The most distinctive residue of this site is an aspartate, set between a leucine and a methionine on a helix, with lysines nearby. It offers a binder a negative charge with greasy surface on either side. The target is a T20D4.11-like domain-containing protein from *Caenorhabditis briggsae*, and the sequence shown may be one domain of it. The binder is an antibody Fv, a VH and a VL. Every structure and every outcome here is computed, not measured; whether any of these designs binds is unknown.

Target: MRKINTTCTDFLKCATKFKCGRTRKDVEEINKAVTLCDFHAFHLSPGWLDCVEKLDTTCVREWDPFPDLEGTEEENTVKQKEACRNFFGKDNCMEKEMLDMCSLDLWEDIRKHYLATNKVIKACDFD

Starting design: VH: QVQLKQSGPGLVQPGGSLSITCTVSGFSLTSYGVHWVRQSPGKGLEWLGVIYMYDTIKYNTPFTSRLSINKDNSKSQVFFKMNSLQSNDTAIYYCARSDYRYPHILEYWGQGTLVTVSA VL: DIQMTQSPVILSVSPGERVSFSCRASQSISNQLHWYQQRTNGSPRLLIKYATQSVSGIPSRFSGSGSGTDFTLSINSVESEDIADYYCQQSLQALLTFGAGTKLELK

Predicted structure:
């Protein structure tokens, strides 16, 4: 995923044109790729970068909603459960800090991108 | 109607302390941050600090050691205290409420409190 | 710290004229620039947010433009009630800074 940044930029420019005439399943796969590319591009946006510059807290440094799962099955299950419990930081601290120090608009964008990415990779079940 | 009312003017001896209460109405301190700004002939408008709606507090760097901002949400009051005042701290001190969506835009201002540090 | 430089120090104009206030940032602040008016013995009043966005209750003769480092506040037809000091303020950094102001006076 990290090594597709340049490819992702080129893909996003063309993605709308490639949906025409395709099956529903093909369009779903394209939309998943668009969602992941949008997530990556969001973290390069001026809004994100300006906000993160204002945040220098334990909350933002420990925030890891999509952790690397490179351990045993038992270790990964524990790690994933903890990440889902703290999806927006311990005690929802990412929301609170971004509303206090960045903006409501940015928080809504962050929430949208992270929840959309979660649905694509199926990391957390929030029902 | 949104209002920020500040406690009256102050005369402070050099080395003394300043306390200002900003009493707000027409909004909740749980939904908006309140900033403090002072205005002097020598330095113009100078941002001092803020207490945000979720209680994060930030101070301008030169004031960190001598400034304290607190609030009481149930009383709709924000408290400003500054220690070790000198003559160059003579200024008009304002409290100001943030914009609804953007916490670093100062939408409504108090009437100001003139603070004089006598020689 | 981001320094905000306003020019000129004083603007003298006749009623009905168009006037422009300049604000320059020491580094790019994208659109995170806000304008305030302060009448004699009054508190600052928000006029323009995010360089160009209108504020409810502010006359439409006030407008803002610019991005990056160079910003302009304009009054398209000055009225006597516009006699005041005008300040810009950046919000890119949490350490907020203001310009020194421009005084508008009428001839």
């Amino acid at each position: 995923m990290r090594k597709i940044n340049t490819t992702c930029t080129d893909f996003l420019k063309c993605a709308t044109k490639f949906k025409c005439g395709r099956t529903r399943k093909d369009v779903e796969e394209i939309n998943k790729a668009v969602t992941l590319c949008d997530f990556h591009a969001f973290h390069l946006s001026p809004g994100w970068l300006d906000c993160v510059e204002k945040l220098d807290t334990t909350c933002v440094r420990e925030w890891d909603p999509f952790p690397d799962l490179e351990g045993t099955e038992e270790e990964n299950t524990v790690k994933q459960k903890e990440a889902c419990r703290n999806f927006f930081g311990k005690d929802n601290c990412m929301e609170k800090e971004m509303l206090d120090m960045c903006s409501l608009d940015l928080w809504e964008d962050i929430r949208k991108h992270y929840l959309a990415t979660n649905k694509v990779i199926k990391a957390c079940d929030f029902d | 109607q949104v209002q920020l009312k500040q406690s009256g003017p102050g005369l402070v001896q050099p080395g003394g302390s300043l306390s200002i209460t900003c009493t707000v109405s027409g909004f909740s301190l749980t939904s908006y941050g309140v900033h403090w700004v002072r205005q002097s002939p020598g330095k113009g408008l100078e941002w001092l600090g803020v207490i945000y709606m979720y209680d994060t507090i930030k101070y301008n760097t030169p004031f960190t050691s001598r400034l304290s901002i607190n609030k009481d949400n149930s009383k709709s009051q924000v408290f400003f205290k500054m220690n070790s005042l000198q003559s160059n701290d003579t200024a008009i001190y304002y409290c100001a409420r943030s914009d609804y969506r953007y916490p670093h835009i100062l939408e409504y201002w108090g009437q100001g409190t003139l603070v004089t540090v006598s020689a | 710290d981001i320094q905000m430089t306003q020019s000129p120090v004083i603007l003298s104009v006749s009623p009905g004229e168009r006037v422009s206030f300049s604000c320059r940032a020491s580094q790019s602040i994208s659109n995170q620039l806000h304008w305030y008016q302060q009448r004699t013995n009054g508190s600052p009043r928000l006029l323009i947010k995010y360089a160009t966005q209108s504020v409810s209750g502010i006359p439409s003769r006030f407008s803002g433009s610019g991005s990056g480092t160079d910003f302009t506040l304009s009054i398209n037809s000055v009225e006597s009630e516009d006699i005041a000091d005008y300040y810009c303020q950046q919000s890119l950094q949490a350490l907020l800074t203001f310009g020194a102001g421009t005084k508008l006076e009428l001839k």

Residues are numbered sequentially along each chain, not by an antibody scheme. In the starting model, the target's Asp100 meets Tyr52, Tyr54 and Thr56 of CDR-H2 and Pro103 of CDR-H3, all in VH. VH Arg101 forms a salt bridge with the target's Asp105, and VL reaches the target's Asp50 and Lys54. This design is the first incumbent.

## Mutant 1: VH 58 and 103, VL 30 and 94

The changes are p.Lys58Arg and p.Pro103Trp in VH, with p.Ser30Tyr and p.Ala94Val in VL. Predicted affinity is far lower, and the incumbent stays. In the incumbent, VH Lys58 lies against the target's Met101, and VH Pro103 nestles among the target's Asp100, Met101, Cys102 and Ser103. The two VL residues make only marginal contact. The mutant yields no trustworthy pose, so its new contacts cannot be read. Tryptophan is much larger than proline, and crowding at VH 103 may contribute, but four changes came together and none can be blamed alone.

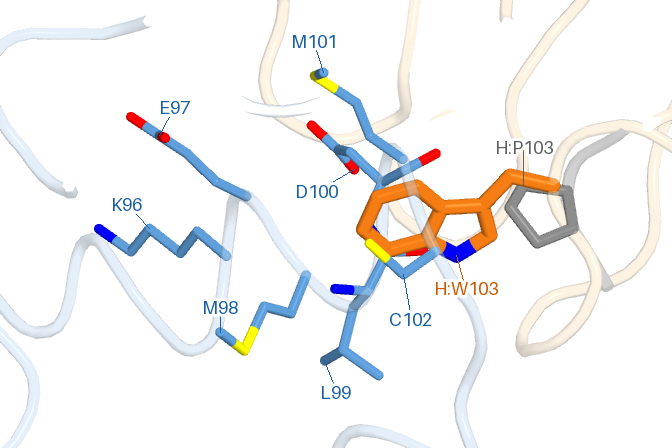
VH p.Pro103Trp laid onto the incumbent's pose, with the old side chain in gray, the new one in orange and the target's Lys96 to Cys102 in blue. Only one of the repeated predictions is pictured each time, with dashes for its possible hydrogen bonds; some don't hold up in repeat predictions, and the text doesn't count them.

## Mutant 2: VH 52 and 102

Two VH changes are made, p.Tyr52Phe in CDR-H2 and p.Tyr102Asp in CDR-H3. The mutant outperforms the incumbent in silico and replaces it. Phe52 keeps the aromatic packing on the target's Asp100 and Met101. Tyr102 had packed on the target's Ser103 and Asp105 and hydrogen-bonded to Asp105; Asp102 only grazes the target's Cys102. Elsewhere, the backbones of VH Met53 and Thr56 gain hydrogen bonds to the target's Asp100, while VL Gln32 loses its hydrogen bond to the target's Asp50. The gains around Asp100 may help, but the contacts do not settle which change matters.

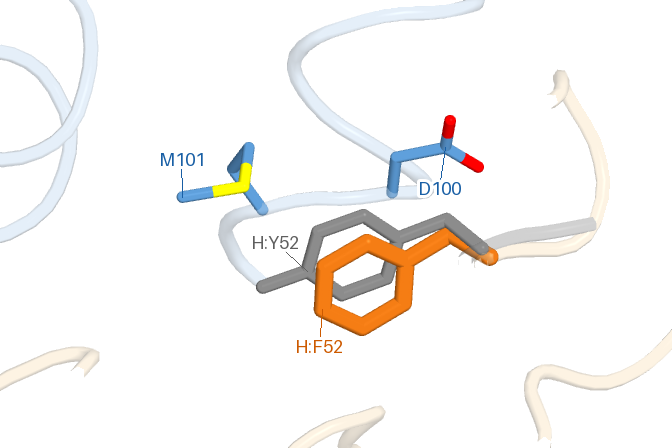
VH p.Tyr52Phe beside the target's Asp100 and Met101.

## Mutant 3: VH 103

One change, p.Pro103Arg, is made in CDR-H3 of VH. It underperforms the incumbent in silico by a wide margin and is dropped. Proline packs on the target's Asp100 and Cys102. Arginine actually gains contacts: its side chain hydrogen-bonds to the backbone of the target's Leu99 and Cys102 and packs on Asp100, Met101 and Cys102. The cost appears next door, where VH Arg101 loses its backbone hydrogen bond with the target's Leu104 and its packing there. The larger, charged side chain probably disturbs the loop. More contacts at one residue need not mean a better interface.

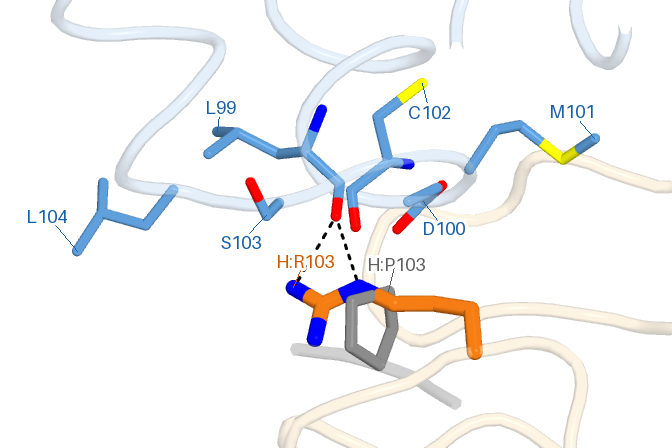
VH p.Pro103Arg among the target's Leu99 to Leu104.

## Mutant 4: VH 52, 54 and 101, VL 94

This mutant carries p.Phe52Trp, p.Tyr54Glu and p.Arg101Gly in VH and p.Ala94Tyr in VL. Its predicted affinity is far lower, so the incumbent remains. Tyr54 packs on the target's Lys96, Leu99 and Asp100, and Arg101 holds Leu104 and pairs with Asp105. No reliable pose exists for the mutant. Glycine has no charge to offer the target's Asp105, which is a likely loss, though the four changes cannot be separated.

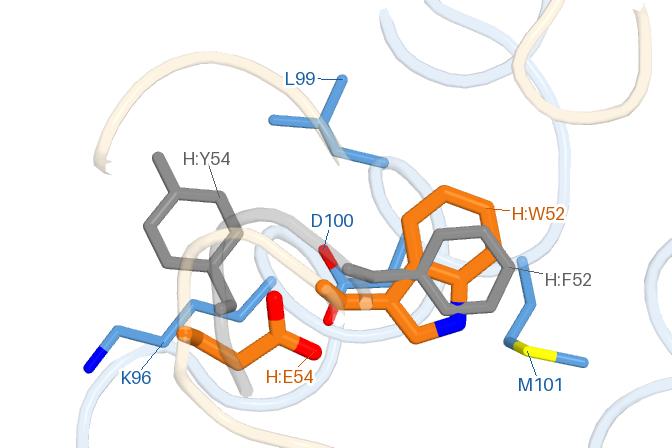
VH p.Tyr54Glu and p.Phe52Trp laid onto the incumbent's pose near the target's Lys96, Leu99, Asp100 and Met101.

## Mutant 5: VH 54 and 103

In VH, p.Tyr54Val is combined with p.Pro103Arg. Again the prediction falls far below the incumbent, which is kept. Valine would leave the backbone hydrogen bond from position 54 to the target's Asp100 possible, but it has no aromatic ring to cover the target's Lys96 and Leu99. The pose is too uncertain to check either point. Arg103 alone already fares far worse, so the share owed to Val54 is unknown.

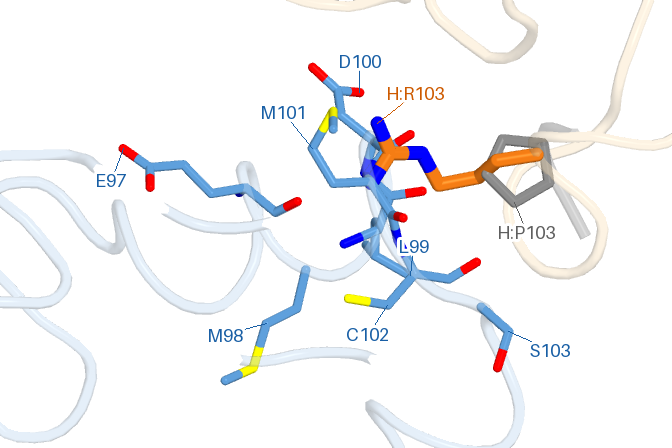
VH p.Pro103Arg laid onto the incumbent's pose, with the target's Glu97 to Ser103.

## Mutant 6: VH 52

A single VH change, p.Phe52Gly, is tested in CDR-H2. Predicted affinity drops steeply and the change is not carried forward. Phe52 packs on the target's Asp100 and Met101; glycine has no side chain with which to do so. Because nothing else differs, the predicted loss belongs to this position. Losing the ring is the likely reason, although the model gives no dependable pose to confirm it.

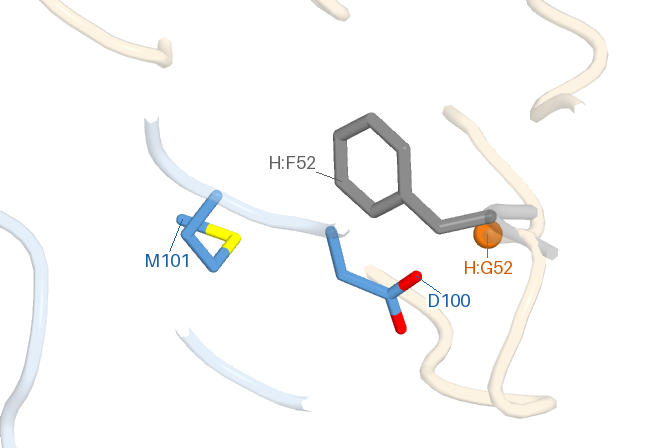
VH p.Phe52Gly laid onto the incumbent's pose beside the target's Asp100 and Met101.

## Mutant 7: VH 52, 54, 55 and 58

Four CDR-H2 changes in VH are combined: p.Phe52His, p.Tyr54Lys, p.Asp55Lys and p.Lys58Phe. The mutant is predicted to bind far more weakly, and the incumbent stands. Phe52, Tyr54 and Lys58 together cover the target's Lys96, Leu99, Asp100 and Met101, while Asp55 lies at the margin of Asp100. Added lysines might seem suited to an aspartate, but Lys54 would also sit near the target's Lys96, where like charges repel. With no confident model, that remains a suggestion.

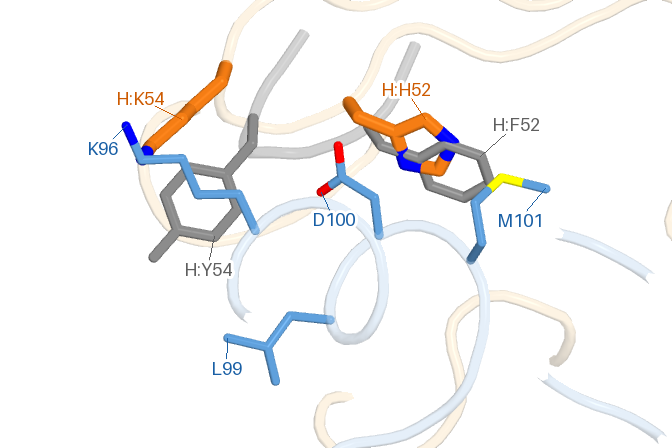
VH p.Tyr54Lys and p.Phe52His laid onto the incumbent's pose near the target's Lys96, Leu99, Asp100 and Met101.

## Mutant 8: VH 105

The only change is p.Ile105Val, in CDR-H3 of VH. This small trim underperforms badly in silico, and isoleucine is retained. Neither side chain has a steady contact with the target. What vanishes is the whole contribution of VH Arg101: its hydrogen bond and packing with the target's Leu104, and its salt bridge with Asp105. Valine is slightly smaller, so it may support the loop less well; the effect is indirect in any case.

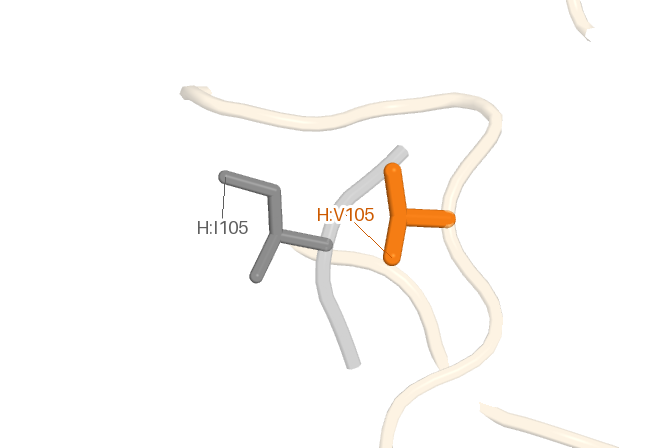
VH p.Ile105Val, with no target residue close enough to be drawn.

## Mutant 9: VH 52, 58 and 103, VL 91

The changes are p.Phe52Val, p.Lys58Tyr and p.Pro103Leu in VH and p.Ser91Thr in VL. Predicted affinity is far lower than the incumbent's, which survives. VL Ser91 matters through its backbone, which hydrogen-bonds to the target's Lys54, while the three VH residues line the target's Asp100, Met101 and Cys102. Valine lacks the ring of Phe52, a plausible part of the loss. The pose is unreliable and the causes stay entangled.

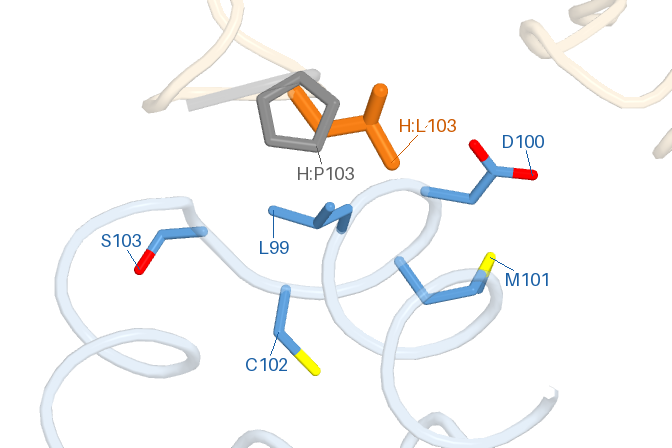
VH p.Pro103Leu laid onto the incumbent's pose, with the target's Leu99 to Ser103.

## Mutant 10: VH 52, 58 and 101, VL 91

Here VH takes p.Phe52Leu, p.Lys58Gly and p.Arg101Lys, and VL takes p.Ser91Tyr. The result is a much lower predicted affinity and no change of incumbent. Lysine keeps the positive charge that faces the target's Asp105, so charge loss at VH 101 cannot be the explanation. Leucine is greasy but not aromatic, and glycine abandons the target's Met101; either may hurt. No clear pose tells them apart.

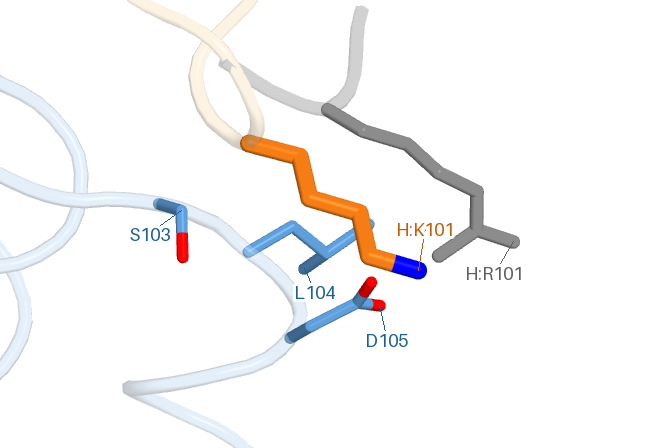
VH p.Arg101Lys laid onto the incumbent's pose near the target's Ser103, Leu104 and Asp105.

## Mutant 11: VH 100 and 101, VL 91 and 92

The mutant combines p.Tyr100His and p.Arg101Phe in VH with p.Ser91Leu and p.Leu92Val in VL. It falls far short of the incumbent in silico and is set aside. Tyr100 packs on the target's Leu104, and VL Leu92 on Asp50. Phenylalanine cannot form the salt bridge that Arg101 makes with the target's Asp105, a likely cost among several. The new arrangement is not predicted with confidence.

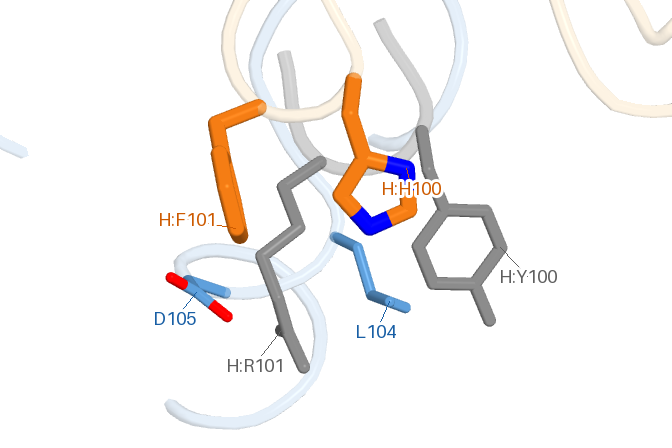
VH p.Arg101Phe and p.Tyr100His near the target's Leu104 and Asp105.

## Mutant 12: VH 101 and 104

Two CDR-H3 changes in VH are paired, p.Arg101Tyr and p.His104Ser. Predicted affinity is again far lower; both are discarded. His104 packs on the target's Lys54, and serine offers less surface for that. Tyrosine, being neutral, also gives up the salt bridge to the target's Asp105. Either loss could matter, and the uncertain pose does not divide them.

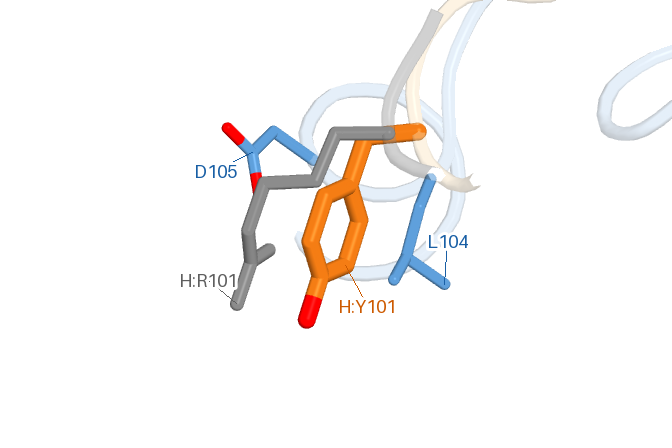
VH p.Arg101Tyr laid onto the incumbent's pose near the target's Leu104 and Asp105.

## Mutant 13: VH 52, 54, 58 and 100

All four changes are in VH: p.Phe52Leu, p.Tyr54Arg, p.Lys58Pro and p.Tyr100Arg. The mutant underperforms by a large margin in silico, leaving the incumbent in place. Three aromatic side chains disappear at once, two facing the target's Asp100 and one facing Leu104. Losing that aromatic surface probably costs more than the new positive charges return, but no dependable pose supports a finer account.

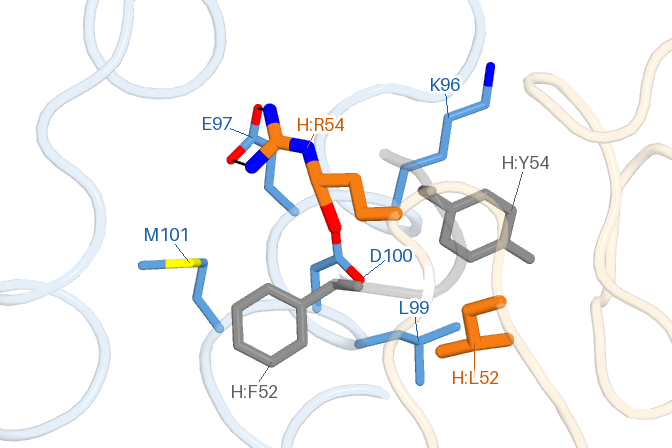
VH p.Tyr54Arg and p.Phe52Leu near the target's Lys96, Glu97, Leu99, Asp100 and Met101.

## Mutant 14: VH 53

One CDR-H2 change is made in VH, p.Met53Arg. Predicted affinity is higher, and the mutant becomes the incumbent. Methionine packs on the target's Leu99, and its backbone hydrogen-bonds to Asp100. Arginine loses both and merely skims Leu99 and Asp100, so the listed contacts do not explain the gain. A positive charge near the target's Asp100 may be favorable even without a defined bond.

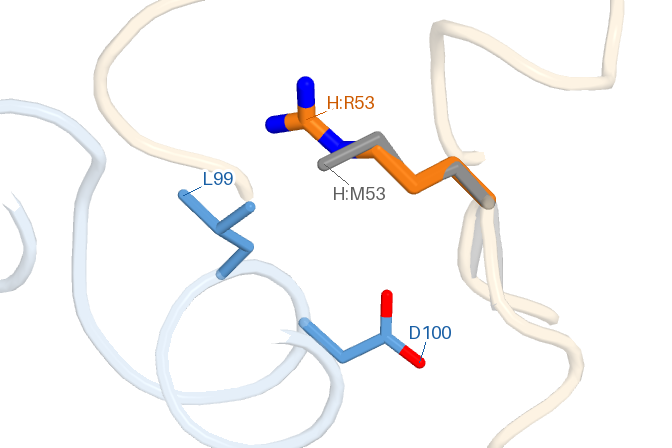
VH p.Met53Arg beside the target's Leu99 and Asp100.

## Mutant 15: VH 56, 103 and 104, VL 94

VH receives p.Thr56Ile, p.Pro103Ile and p.His104Lys, and VL receives p.Ala94Pro. The outcome is a far lower predicted affinity, and the incumbent holds. Thr56 hydrogen-bonds to the target's Asp100 through both side chain and backbone; the side chain of His104 now bonds to the backbone of Met101. Isoleucine cannot make the side-chain bond to Asp100, a probable loss. The pose is unclear, so the four effects remain mixed.

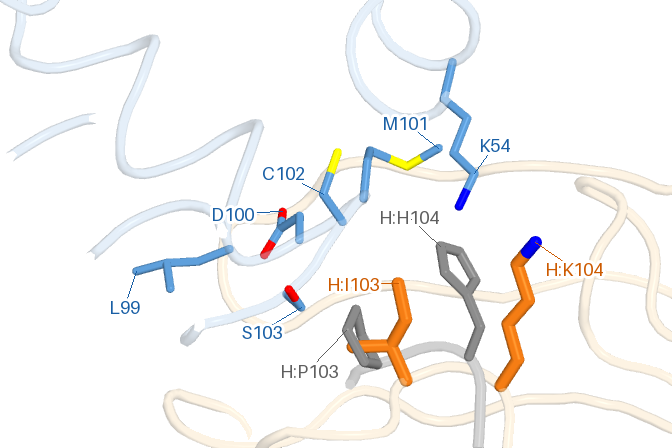
VH p.Pro103Ile and p.His104Lys near the target's Lys54 and Leu99 to Ser103.

## Mutant 16: VH 98 and 106, VL 94 and 95

The changes are p.Ser98Gly and p.Leu106Met in VH, with p.Ala94Tyr and p.Leu95Thr in VL. The mutant outperforms the incumbent in silico, and all four are carried forward. Only position 94 touches the target: alanine grazes Lys54 and Met101, whereas tyrosine packs on Lys54, its larger surface probably helping. Elsewhere, VH Arg53 gains a side-chain hydrogen bond to the backbone of the target's Leu99, and His104 reaches Cys102. VH Lys58 and Pro103 lose packing on Met101 and Cys102 respectively. The gain belongs to the set, not demonstrably to Tyr94.

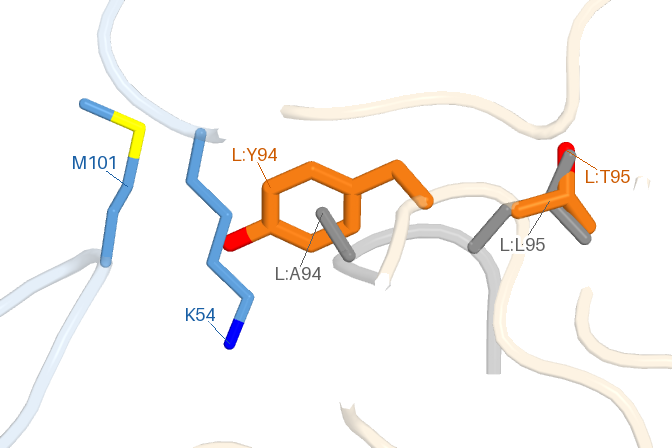
VL p.Ala94Tyr and p.Leu95Thr near the target's Lys54 and Met101.

## Mutant 17: VH 52, 54, 102 and 103

VH carries p.Phe52Leu, p.Tyr54His, p.Asp102Val and p.Pro103Ile. Predicted affinity is far lower, and the incumbent is unchanged. Asp102 and Pro103 make only light contact by now, but Phe52 and Tyr54 still cover the target's Lys96, Leu99, Asp100 and Met101. Shrinking that aromatic surface is a likely cause, though no firm pose isolates it.

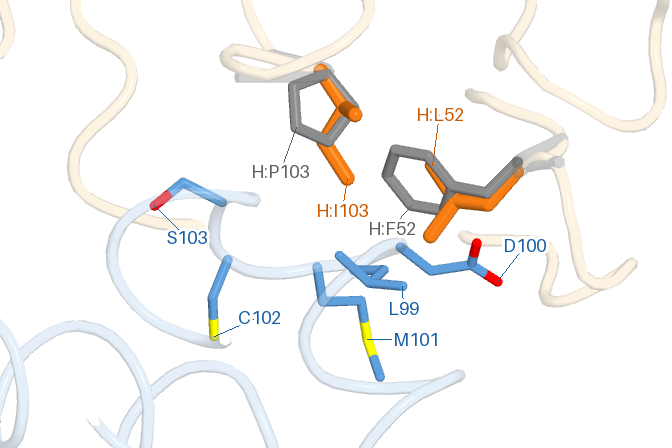
VH p.Pro103Ile and p.Phe52Leu laid onto the incumbent's pose, with the target's Leu99 to Ser103.

## The final design

The best design is mutant 16, which also carries the changes from mutants 2 and 14. Its predicted affinity is far higher than the starting design's, and its interface is modelled with confidence.

Final design: VH: QVQLKQSGPGLVQPGGSLSITCTVSGFSLTSYGVHWVRQSPGKGLEWLGVIFRYDTIKYNTPFTSRLSINKDNSKSQVFFKMNSLQSNDTAIYYCARGDYRDPHIMEYWGQGTLVTVSA VL: DIQMTQSPVILSVSPGERVSFSCRASQSISNQLHWYQQRTNGSPRLLIKYATQSVSGIPSRFSGSGSGTDFTLSINSVESEDIADYYCQQSLQYTLTFGAGTKLELK

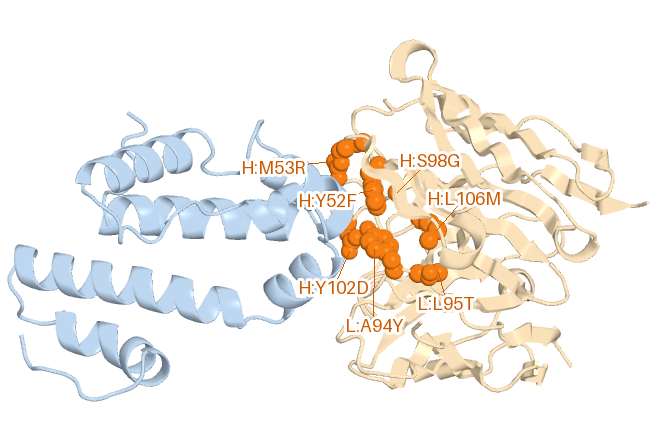
The whole final complex, with the target in pale blue, the binder in pale orange and the side chains that differ from the start as orange spheres.

## What this target wants from a binder

The predictions favor an aromatic CDR-H2 surface over the target's Leu99, Asp100 and Met101. At VH 52, phenylalanine serves, glycine alone is costly, and histidine, valine, leucine and tryptophan appear only in failing combinations. Tyrosine at VH 54 and threonine at VH 56 are best kept, though their replacements were never tested alone. Arginine at VH 53 is favored on its own evidence.

In CDR-H3, the predictions favor arginine at VH 101, which pairs with the target's Asp105; even lysine fails there, but in company. Tyr100 and His104 add packing on Leu104 and around Lys54 and Met101. Proline at VH 103 should stay: arginine alone is far worse, and every other replacement fails in a group. Ile105 deserves equal care despite never touching the target.

On VL, Ser91 and Leu92 hold Lys54 and Asp50, and tyrosine at 94 suits Lys54 in the best design, yet it also appears in a failed combination. The main things to avoid are stripping aromatic rings from CDR-H2, disturbing the CDR-H3 loop that positions Arg101, and judging a change by its own contacts alone.